Scientist: The binder covers a largely hydrophobic strand-and-loop patch, and a more polar stretch beside it, on Golgi phosphoprotein 3 GPP34 from Pseudonocardiaceae.

The target is: MPSLAEDFMLLVLDDESGRPVIDSVSLDHALAGAVLLELVNSGRVSPAGADDEDVKEGRLLVRDDSATGDAVLDDGLSRLEKKPVSAKRAVELLVKGTRVAVLGQLSTRGLITTEKSKVLGVFPRKSWPALDTEHEGRIRERLNAVLLRGEQADPHISSLVVLLSAIRAVHKIVEGDKSALKARAKEVAEGDFAGPAVKKAIASVHAATANVVVVSGGS

The starting 64-residue minibinder is: HPLTEEEAVKLRIRTYIEAGLSNAETREQMVPLLRRHVPEPELGDHVEQLDPLIAKLRREYNNQ

Computed backbone of the complex, before any changes:
Amino acid sequence: MPSLAEDFMLLVLDDESGRPVIDSVSLDHALAGAVLLELVNSGRVSPAGADDEDVKEGRLLVRDDSATGDAVLDDGLSRLEKKPVSAKRAVELLVKGTRVAVLGQLSTRGLITTEKSKVLGVFPRKSWPALDTEHEGRIRERLNAVLLRGEQADPHISSLVVLLSAIRAVHKIVEGDKSALKARAKEVAEGDFAGPAVKKAIASVHAATANVVVVSGGS
Amino acid sequence: HPLTEEEAVKLRIRTYIEAGLSNAETREQMVPLLRRHVPEPELGDHVEQLDPLIAKLRREYNNQ
């Protein structure tokens, strides 16, 4: 089963051009957020509470260091194990190398390929055209069912909505009224699909991922 | 012998340098060309790639 980061990447890659429909800074931080969300959703990472002595409340603790079996997630877990950090710092730590690794995993699955070209004859450019879109199509249909038809989201789809909402890219992925999509995505992202600690962690990741859009969007 | 695309881009940058434009001014002159060749989400990455190229060509000009 593809990871949250892998499914996020498939959603934002245009199948024919093989290029992301979002900027690289937003992409990198959303992928880092996806890694962090999956570690949270699996119970491996959660925020410190009052019962966690000597750790500032809200900092992320590794609760379970057992391997996930996914190289990107296990590397992310290893980085977070070094010391407790805020969600913002966790996303920053997870940016390094994550996009390249996720693209490599998707290529190994036979879902995309790598093509190289140049812009103006001088600037290297890579693209990742789709080889097989069946899985992506199933993910898009589940996403449409939740965002356009009001169906209940499962945790995986909820997490994708959290990430897309954080970088303000829902309307780039789902066709529909932009205002209605934004409102529905907010409902899904704020919904009660987990216990209070998990919900708090998800909100922290959303805020950390969204913060990069505000800082970088000024260019 | 016509210029390659790469040669034409470098010549354009050198012309701005020789005309006395700063690195930032030279970048500003090159942005419209990039915008015509890449989708908007990619623009920032390629504008960033301009900076080391401009700096390299300025060093070459100053060292002549």
């Amino acid at each position: 089963m593809p990871s949250l980061a892998e499914d996020f990447m498939l959603l934002v890659l245009d199948d024919e051009s093989g290029r992301p429909v979002i900027d690289s800074v937003s992409l990198d931080h959303a992928l880092a957020g996806a890694v962090l969300l999956e570690l949270v959703n699996s119970g491996r990472v959660s925020p410190a509470g009052a019962d966690d002595e000597d750790v500032k409340e809200g900092r992320l603790l590794v609760r379970d260091d057992s391997a996930t079996g996914d190289a990107v997630l296990d590397d992310g877990l290893s980085r977070l194990e070094k010391k407790p950090v805020s969600a913002k710092r966790a996303v920053e730590l997870l940016v390094k190398g994550t996009r390249v690794a996720v693209l490599g995993q998707l290529s190994t699955r036979g879902l995309i390929t790598t093509e190289k070209s140049k812009v103006l004859g001088v600037f290297p450019r890579k693209s990742w055209p789709a080889l097989d879109t069946e899985h992506e199509g199933r993910i898009r249909e589940r996403l449409n069912a939740v965002l356009l038809r009001g169906e209940q989201a499962d945790p995986h789809i909820s997490s994708l909505v959290v990430l897309l909402s954080a970088i303000r890219a829902v309307h780039k992925i789902v066709e529909g009224d932009k205002s209605a999509l934004k409102a529905r995505a907010k409902e899904v992202a704020e919904g009660d699909f987990a216990g209070p600690a998990v919900k708090k962690a998800i909100a922290s990741v959303h805020a950390a991922t969204a913060n990069v859009v505000v800082v970088s969007g000024g260019s | 012998h016509p210029l390659t695309e790469e040669e034409a881009v470098k010549l354009r940058i050198r012309t701005y340098i020789e005309a006395g434009l700063s690195n930032a001014e030279t970048r500003e002159q090159m942005v419209p060309l990039l915008r015509r060749h890449v989708p908007e989400p990619e623009l920032g990455d390629h504008v960033e790639q301009l900076d080391p190229l401009i700096a390299k060509l300025r060093r070459e000009y100053n060292n002549q």

Colleague: All structures and outcomes here are computed rather than measured. Binder helices surround target Val119, Leu120, Val122 and Phe123, while helix 3 also reaches target Arg19, Val21, Ile22, Ser24 and Arg125.

Scientist: As a first step, would the binder mutations Gln49→Arg + Leu50→Lys mature affinity?

Colleague: No, predicted affinity erodes sharply. Both original helix 3 residues rest against target Phe123, and the variant has no reliable pose. Two positive charges may suit that hydrophobic contact poorly.

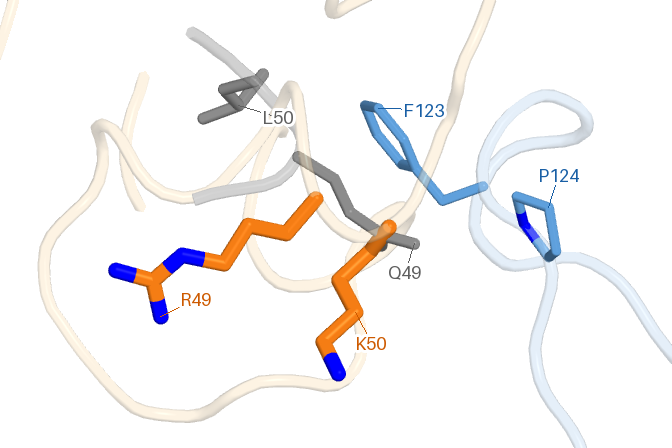
Gln49→Arg + Leu50→Lys overlaid on the earlier pose, with old side chains gray, new ones orange, and target Phe123 and Pro124 blue. Only one of the repeated predictions is pictured each time, with dashes for its possible hydrogen bonds; the text counts only contacts that most of the models share.

Scientist: What's the likely effect of Glu5→Tyr + Glu6→Asp?

Colleague: Likely a large loss in binding. These helix 1 glutamates touch target Leu120 and Val122 respectively, and without them placement becomes uncertain. Added bulk at 5 or shorter reach at 6 could be responsible.

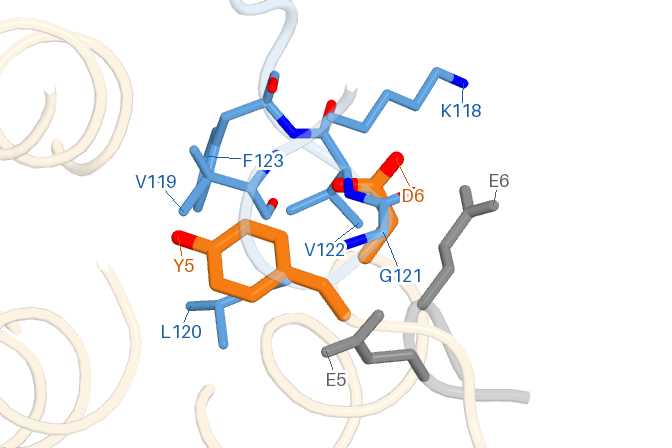
Glu5→Tyr + Glu6→Asp overlaid on the earlier pose, near target Leu120, Gly121 and Val122.

Scientist: Sort Glu6→Ser + Gln49→Tyr: stronger binder, weaker binder or no change?

Colleague: Weaker binder, as modelled. The original side chains meet target Val122 and Phe123 respectively. The variant cannot be placed with confidence, and neither mutation can be blamed separately.

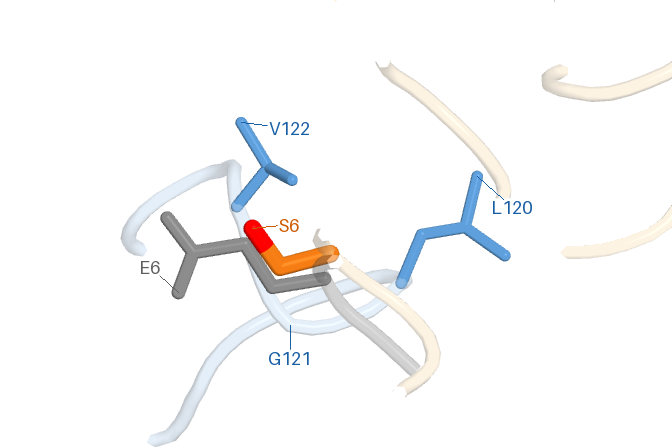
Glu6→Ser beside target Leu120, Gly121 and Val122.

Scientist: Does Val38→Lys + Pro39→Asn sacrifice binding strength?

Colleague: Yes, much predicted strength is sacrificed. In this binder loop, Val38 contacts target Val119 and Pro39 grazes target Arg125. No dependable pose remains, perhaps because a hydrophobic contact and proline's rigidity go together.

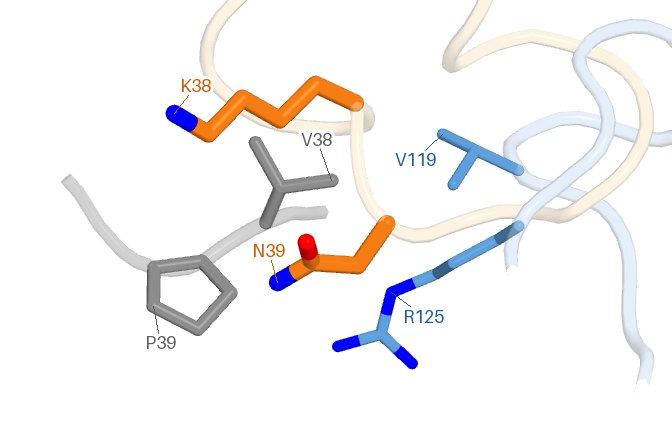
Val38→Lys + Pro39→Asn overlaid on the earlier pose, near target Val119 and Arg125.

Scientist: Would His46→Asp count as affinity-maturing?

Colleague: No, computed affinity falls steeply. This helix 3 histidine lies against target Val119, whereas aspartate leaves the docking unresolved. A short carboxylate is probably costly to bury beside valine.

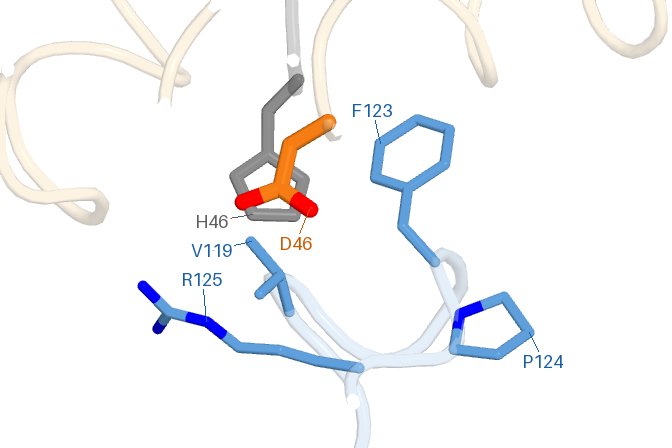
His46→Asp beside target Val119, Phe123 and Arg125.

Scientist: What should we expect from Leu53→Lys?

Colleague: Expect a large loss in binding. Leu53, on helix 3, helps cover target Phe123, and the lysine variant finds no convincing pose. That suggests the ring needs a nonpolar neighbor here.

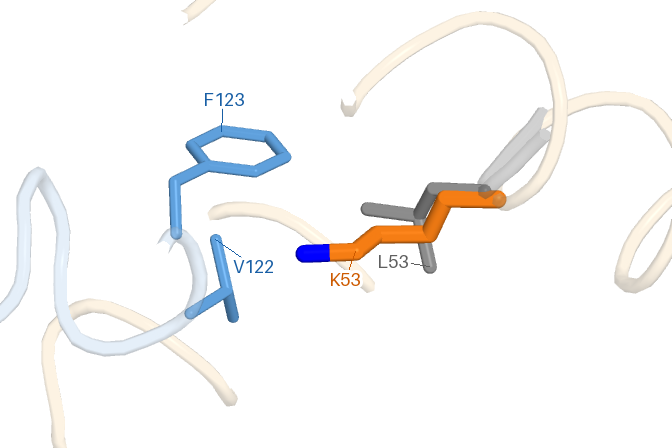
Leu53→Lys overlaid on the earlier pose, near target Val122 and Phe123.

Scientist: Where does Gln49→Val belong: stronger, weaker or unchanged?

Colleague: Weaker, by prediction. Glutamine reaches target Phe123, but with valine the binder's position is uncertain. Although hydrophobic, valine may be too short, and its branching near the backbone tends to disfavor helices.

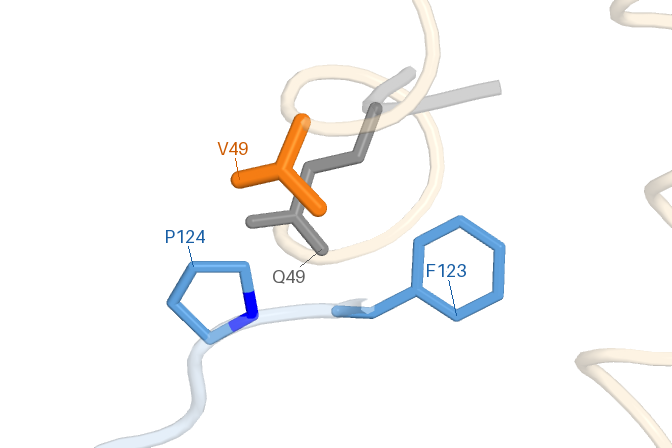
Gln49→Val beside target Phe123 and Pro124.

Scientist: Does His46→Phe give up binding strength?

Colleague: No, predicted strength improves, and this replaces the starting design as the running best. Phenylalanine keeps histidine's contact with target Val119 and adds target Phe123 and Arg125. The larger nonpolar ring plausibly fills the space among them better.

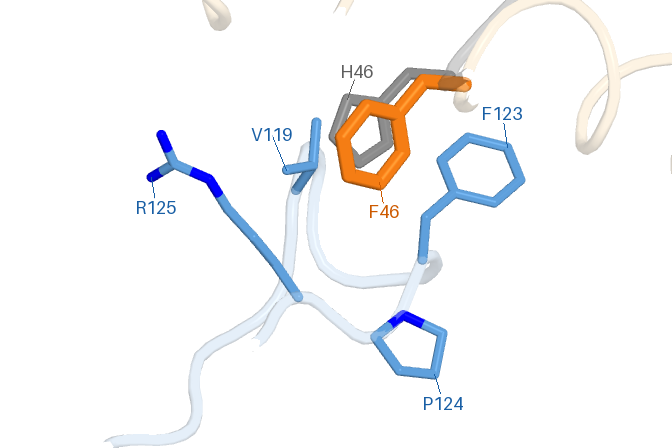
His46→Phe beside target Val119, Phe123 and Arg125.

Scientist: Would adding Glu40→Ala mature affinity?

Colleague: No, modelled affinity stays about flat, so the mutation is not kept. Neither side chain at this helix 3 position touches the target consistently, which may explain the indifference.

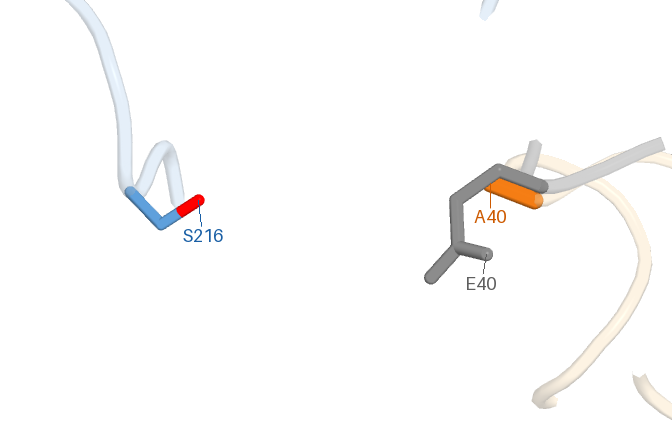
Glu40→Ala shown with target Ser216.

Scientist: What is Glu5→Met + Gln49→Phe likely to do?

Colleague: A large loss in binding is predicted. In the running best, Glu5 touches target Leu120 and Gly121 and hydrogen-bonds to the latter's backbone, while Gln49 meets target Phe123. The variant lacks a trustworthy pose. Methionine cannot replace that hydrogen bond, though either mutation could be responsible.

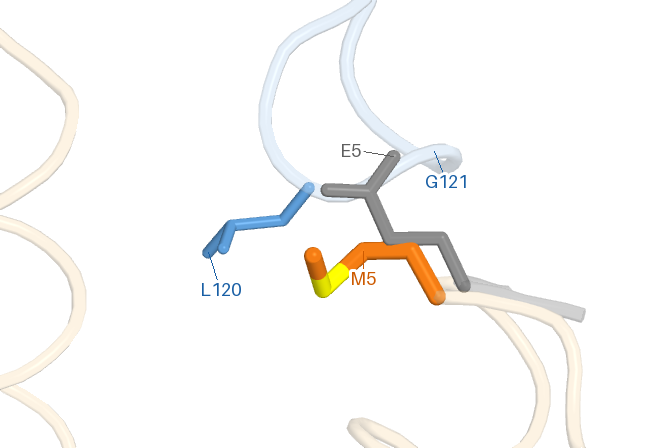
Glu5→Met beside target Leu120 and Gly121.

Scientist: Is Glu6→Gln + Leu34→Phe stronger, weaker or no different?

Colleague: Weaker, as computed. Binder position 6 still touches target Val122, and position 34, on helix 2, still meets target Leu120 and Phe123. The unchanged partners leave the loss unexplained.

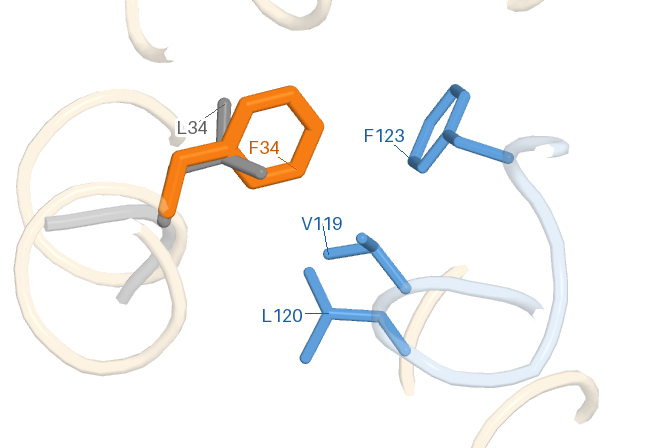
Leu34→Phe beside target Val119, Leu120 and Phe123.

Scientist: Does Ala19→Arg + Gln49→Met cost binding strength?

Colleague: No, predicted strength improves, and both join Phe46 in the running best. Binder position 19, on helix 1, has no lasting target contact before or after. Methionine retains glutamine's contact with target Phe123, and its flexible nonpolar chain may fit the ring better, but this step does not separate the mutations.

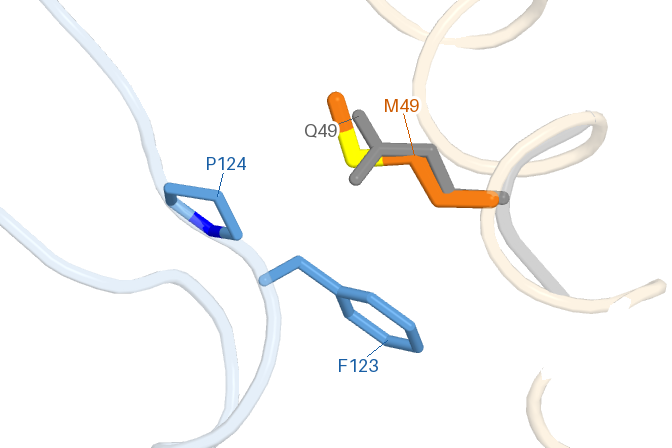
Gln49→Met beside target Phe123 and Pro124.

Scientist: Would Pro41→Tyr + Glu42→Tyr be an affinity-maturing change?

Colleague: No, it severely erodes predicted affinity. On helix 3, Pro41 sits against target Val21 and Ile22, and Glu42 forms salt bridges with target Arg19 and Arg125. The variant has no credible pose, possibly reflecting lost charge pairing, crowding or both.

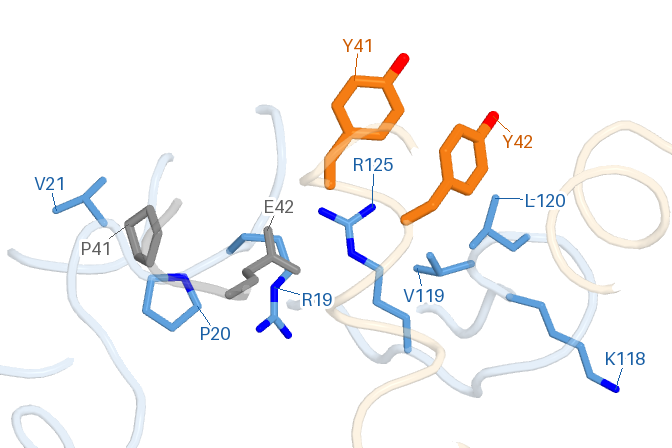
Pro41→Tyr + Glu42→Tyr overlaid on the earlier pose, near target Arg19, Val21 and Arg125.

Scientist: What's the likely effect of Glu28→Arg + Pro52→Ala?

Colleague: A predicted gain in binding, so both enter the running best. Neither position, on helices 2 and 3 respectively, holds a target contact before or after. Elsewhere, binder Glu5 regains its packing against target Gly121. Removing proline might steady helix 3, but the contacts do not establish a cause.

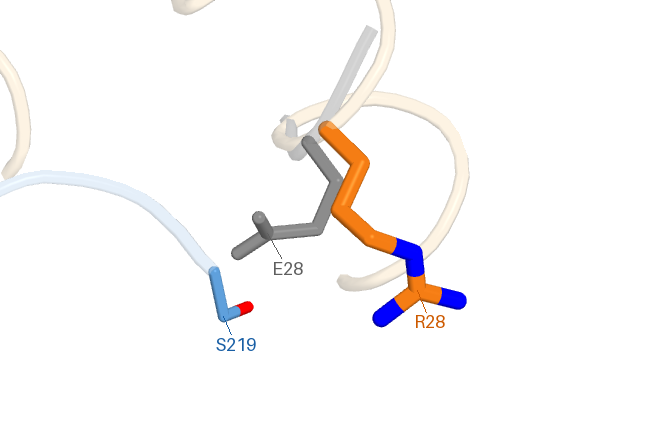
Glu28→Arg shown with target Ser219.

Scientist: How would you sort Leu43→Val: stronger, weaker or no change?

Colleague: No real change is predicted, and the running best keeps leucine. Neither residue engages the target steadily from this spot on helix 3, so shortening it presumably matters little.

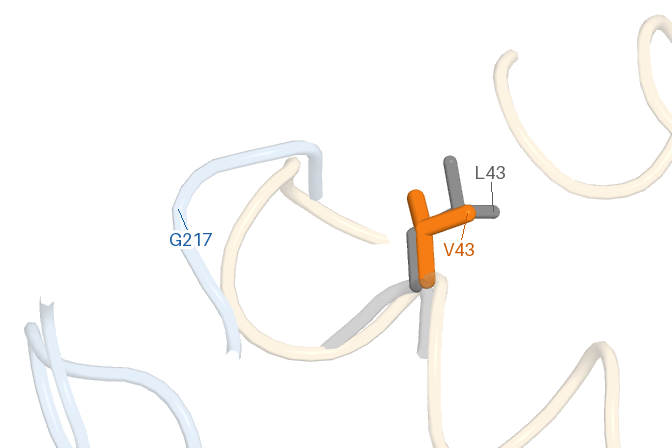
Leu43→Val shown with target Gly217.

Scientist: Does Leu33→Val + Leu50→Phe sacrifice strength?

Colleague: Yes, heavily, according to the prediction. Position 33 on helix 2 still touches target Leu120, and Phe50 adds that residue while keeping target Phe123. However, binder Leu34 loses contact with Phe123. The new ring may displace it, although the shorter valine could also matter.

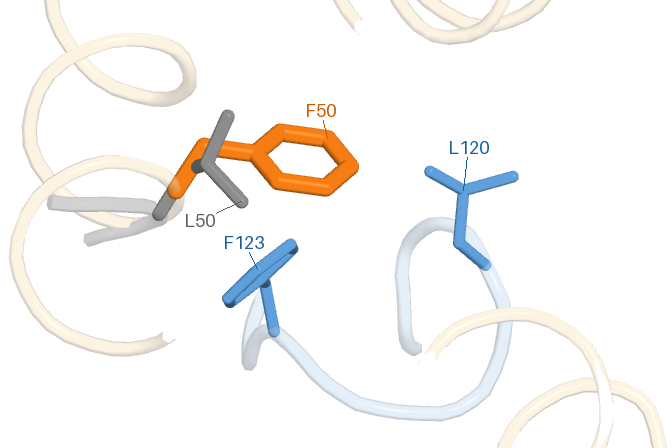
Leu50→Phe beside target Leu120 and Phe123.

Scientist: Which design comes out best overall?

Colleague: The one carrying Ala19→Arg + Glu28→Arg + His46→Phe + Gln49→Met + Pro52→Ala. It is predicted to bind far better than the start, with a confidently modelled interface.

Its sequence is: HPLTEEEAVKLRIRTYIERGLSNAETRRQMVPLLRRHVPEPELGDFVEMLDALIAKLRREYNNQ

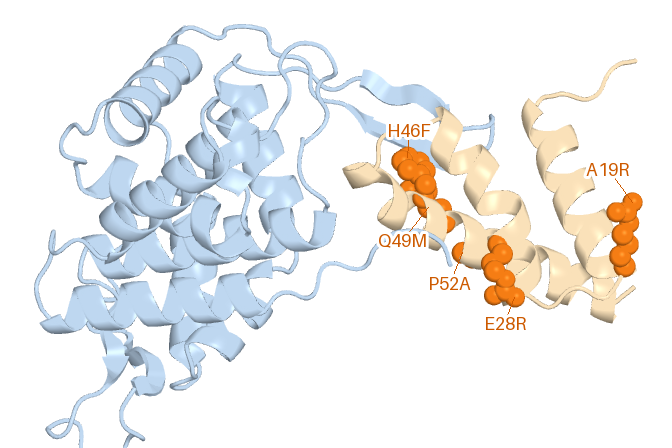
The final complex, with the target pale blue, the binder pale orange and side chains that differ from the start as orange spheres.

Scientist: So what does this target want from a binder?

Colleague: The predictions favor a fitted hydrophobic cover over target Val119, Leu120, Val122 and Phe123. The binder supplies leucines at 33, 34, 50 and 53, along with His37, Val38 and Phe46, the only mutation shown to help alone. Methionine is accommodated at 49, though its gain comes paired with another mutation.

Around that core, they favor keeping binder Glu5 for the backbone of target Gly121, Glu6 against target Val122, Pro41 against target Val21 and Ile22, Glu42 for target Arg19 and Arg125, and Asp45 for its hydrogen bond to target Ser24. None of these is tested alone.

They disfavor aspartate at 46, lysine at 53 and valine at 49. The paired steps also caution against adding charge to the core or assuming that a larger aromatic side chain will fit better.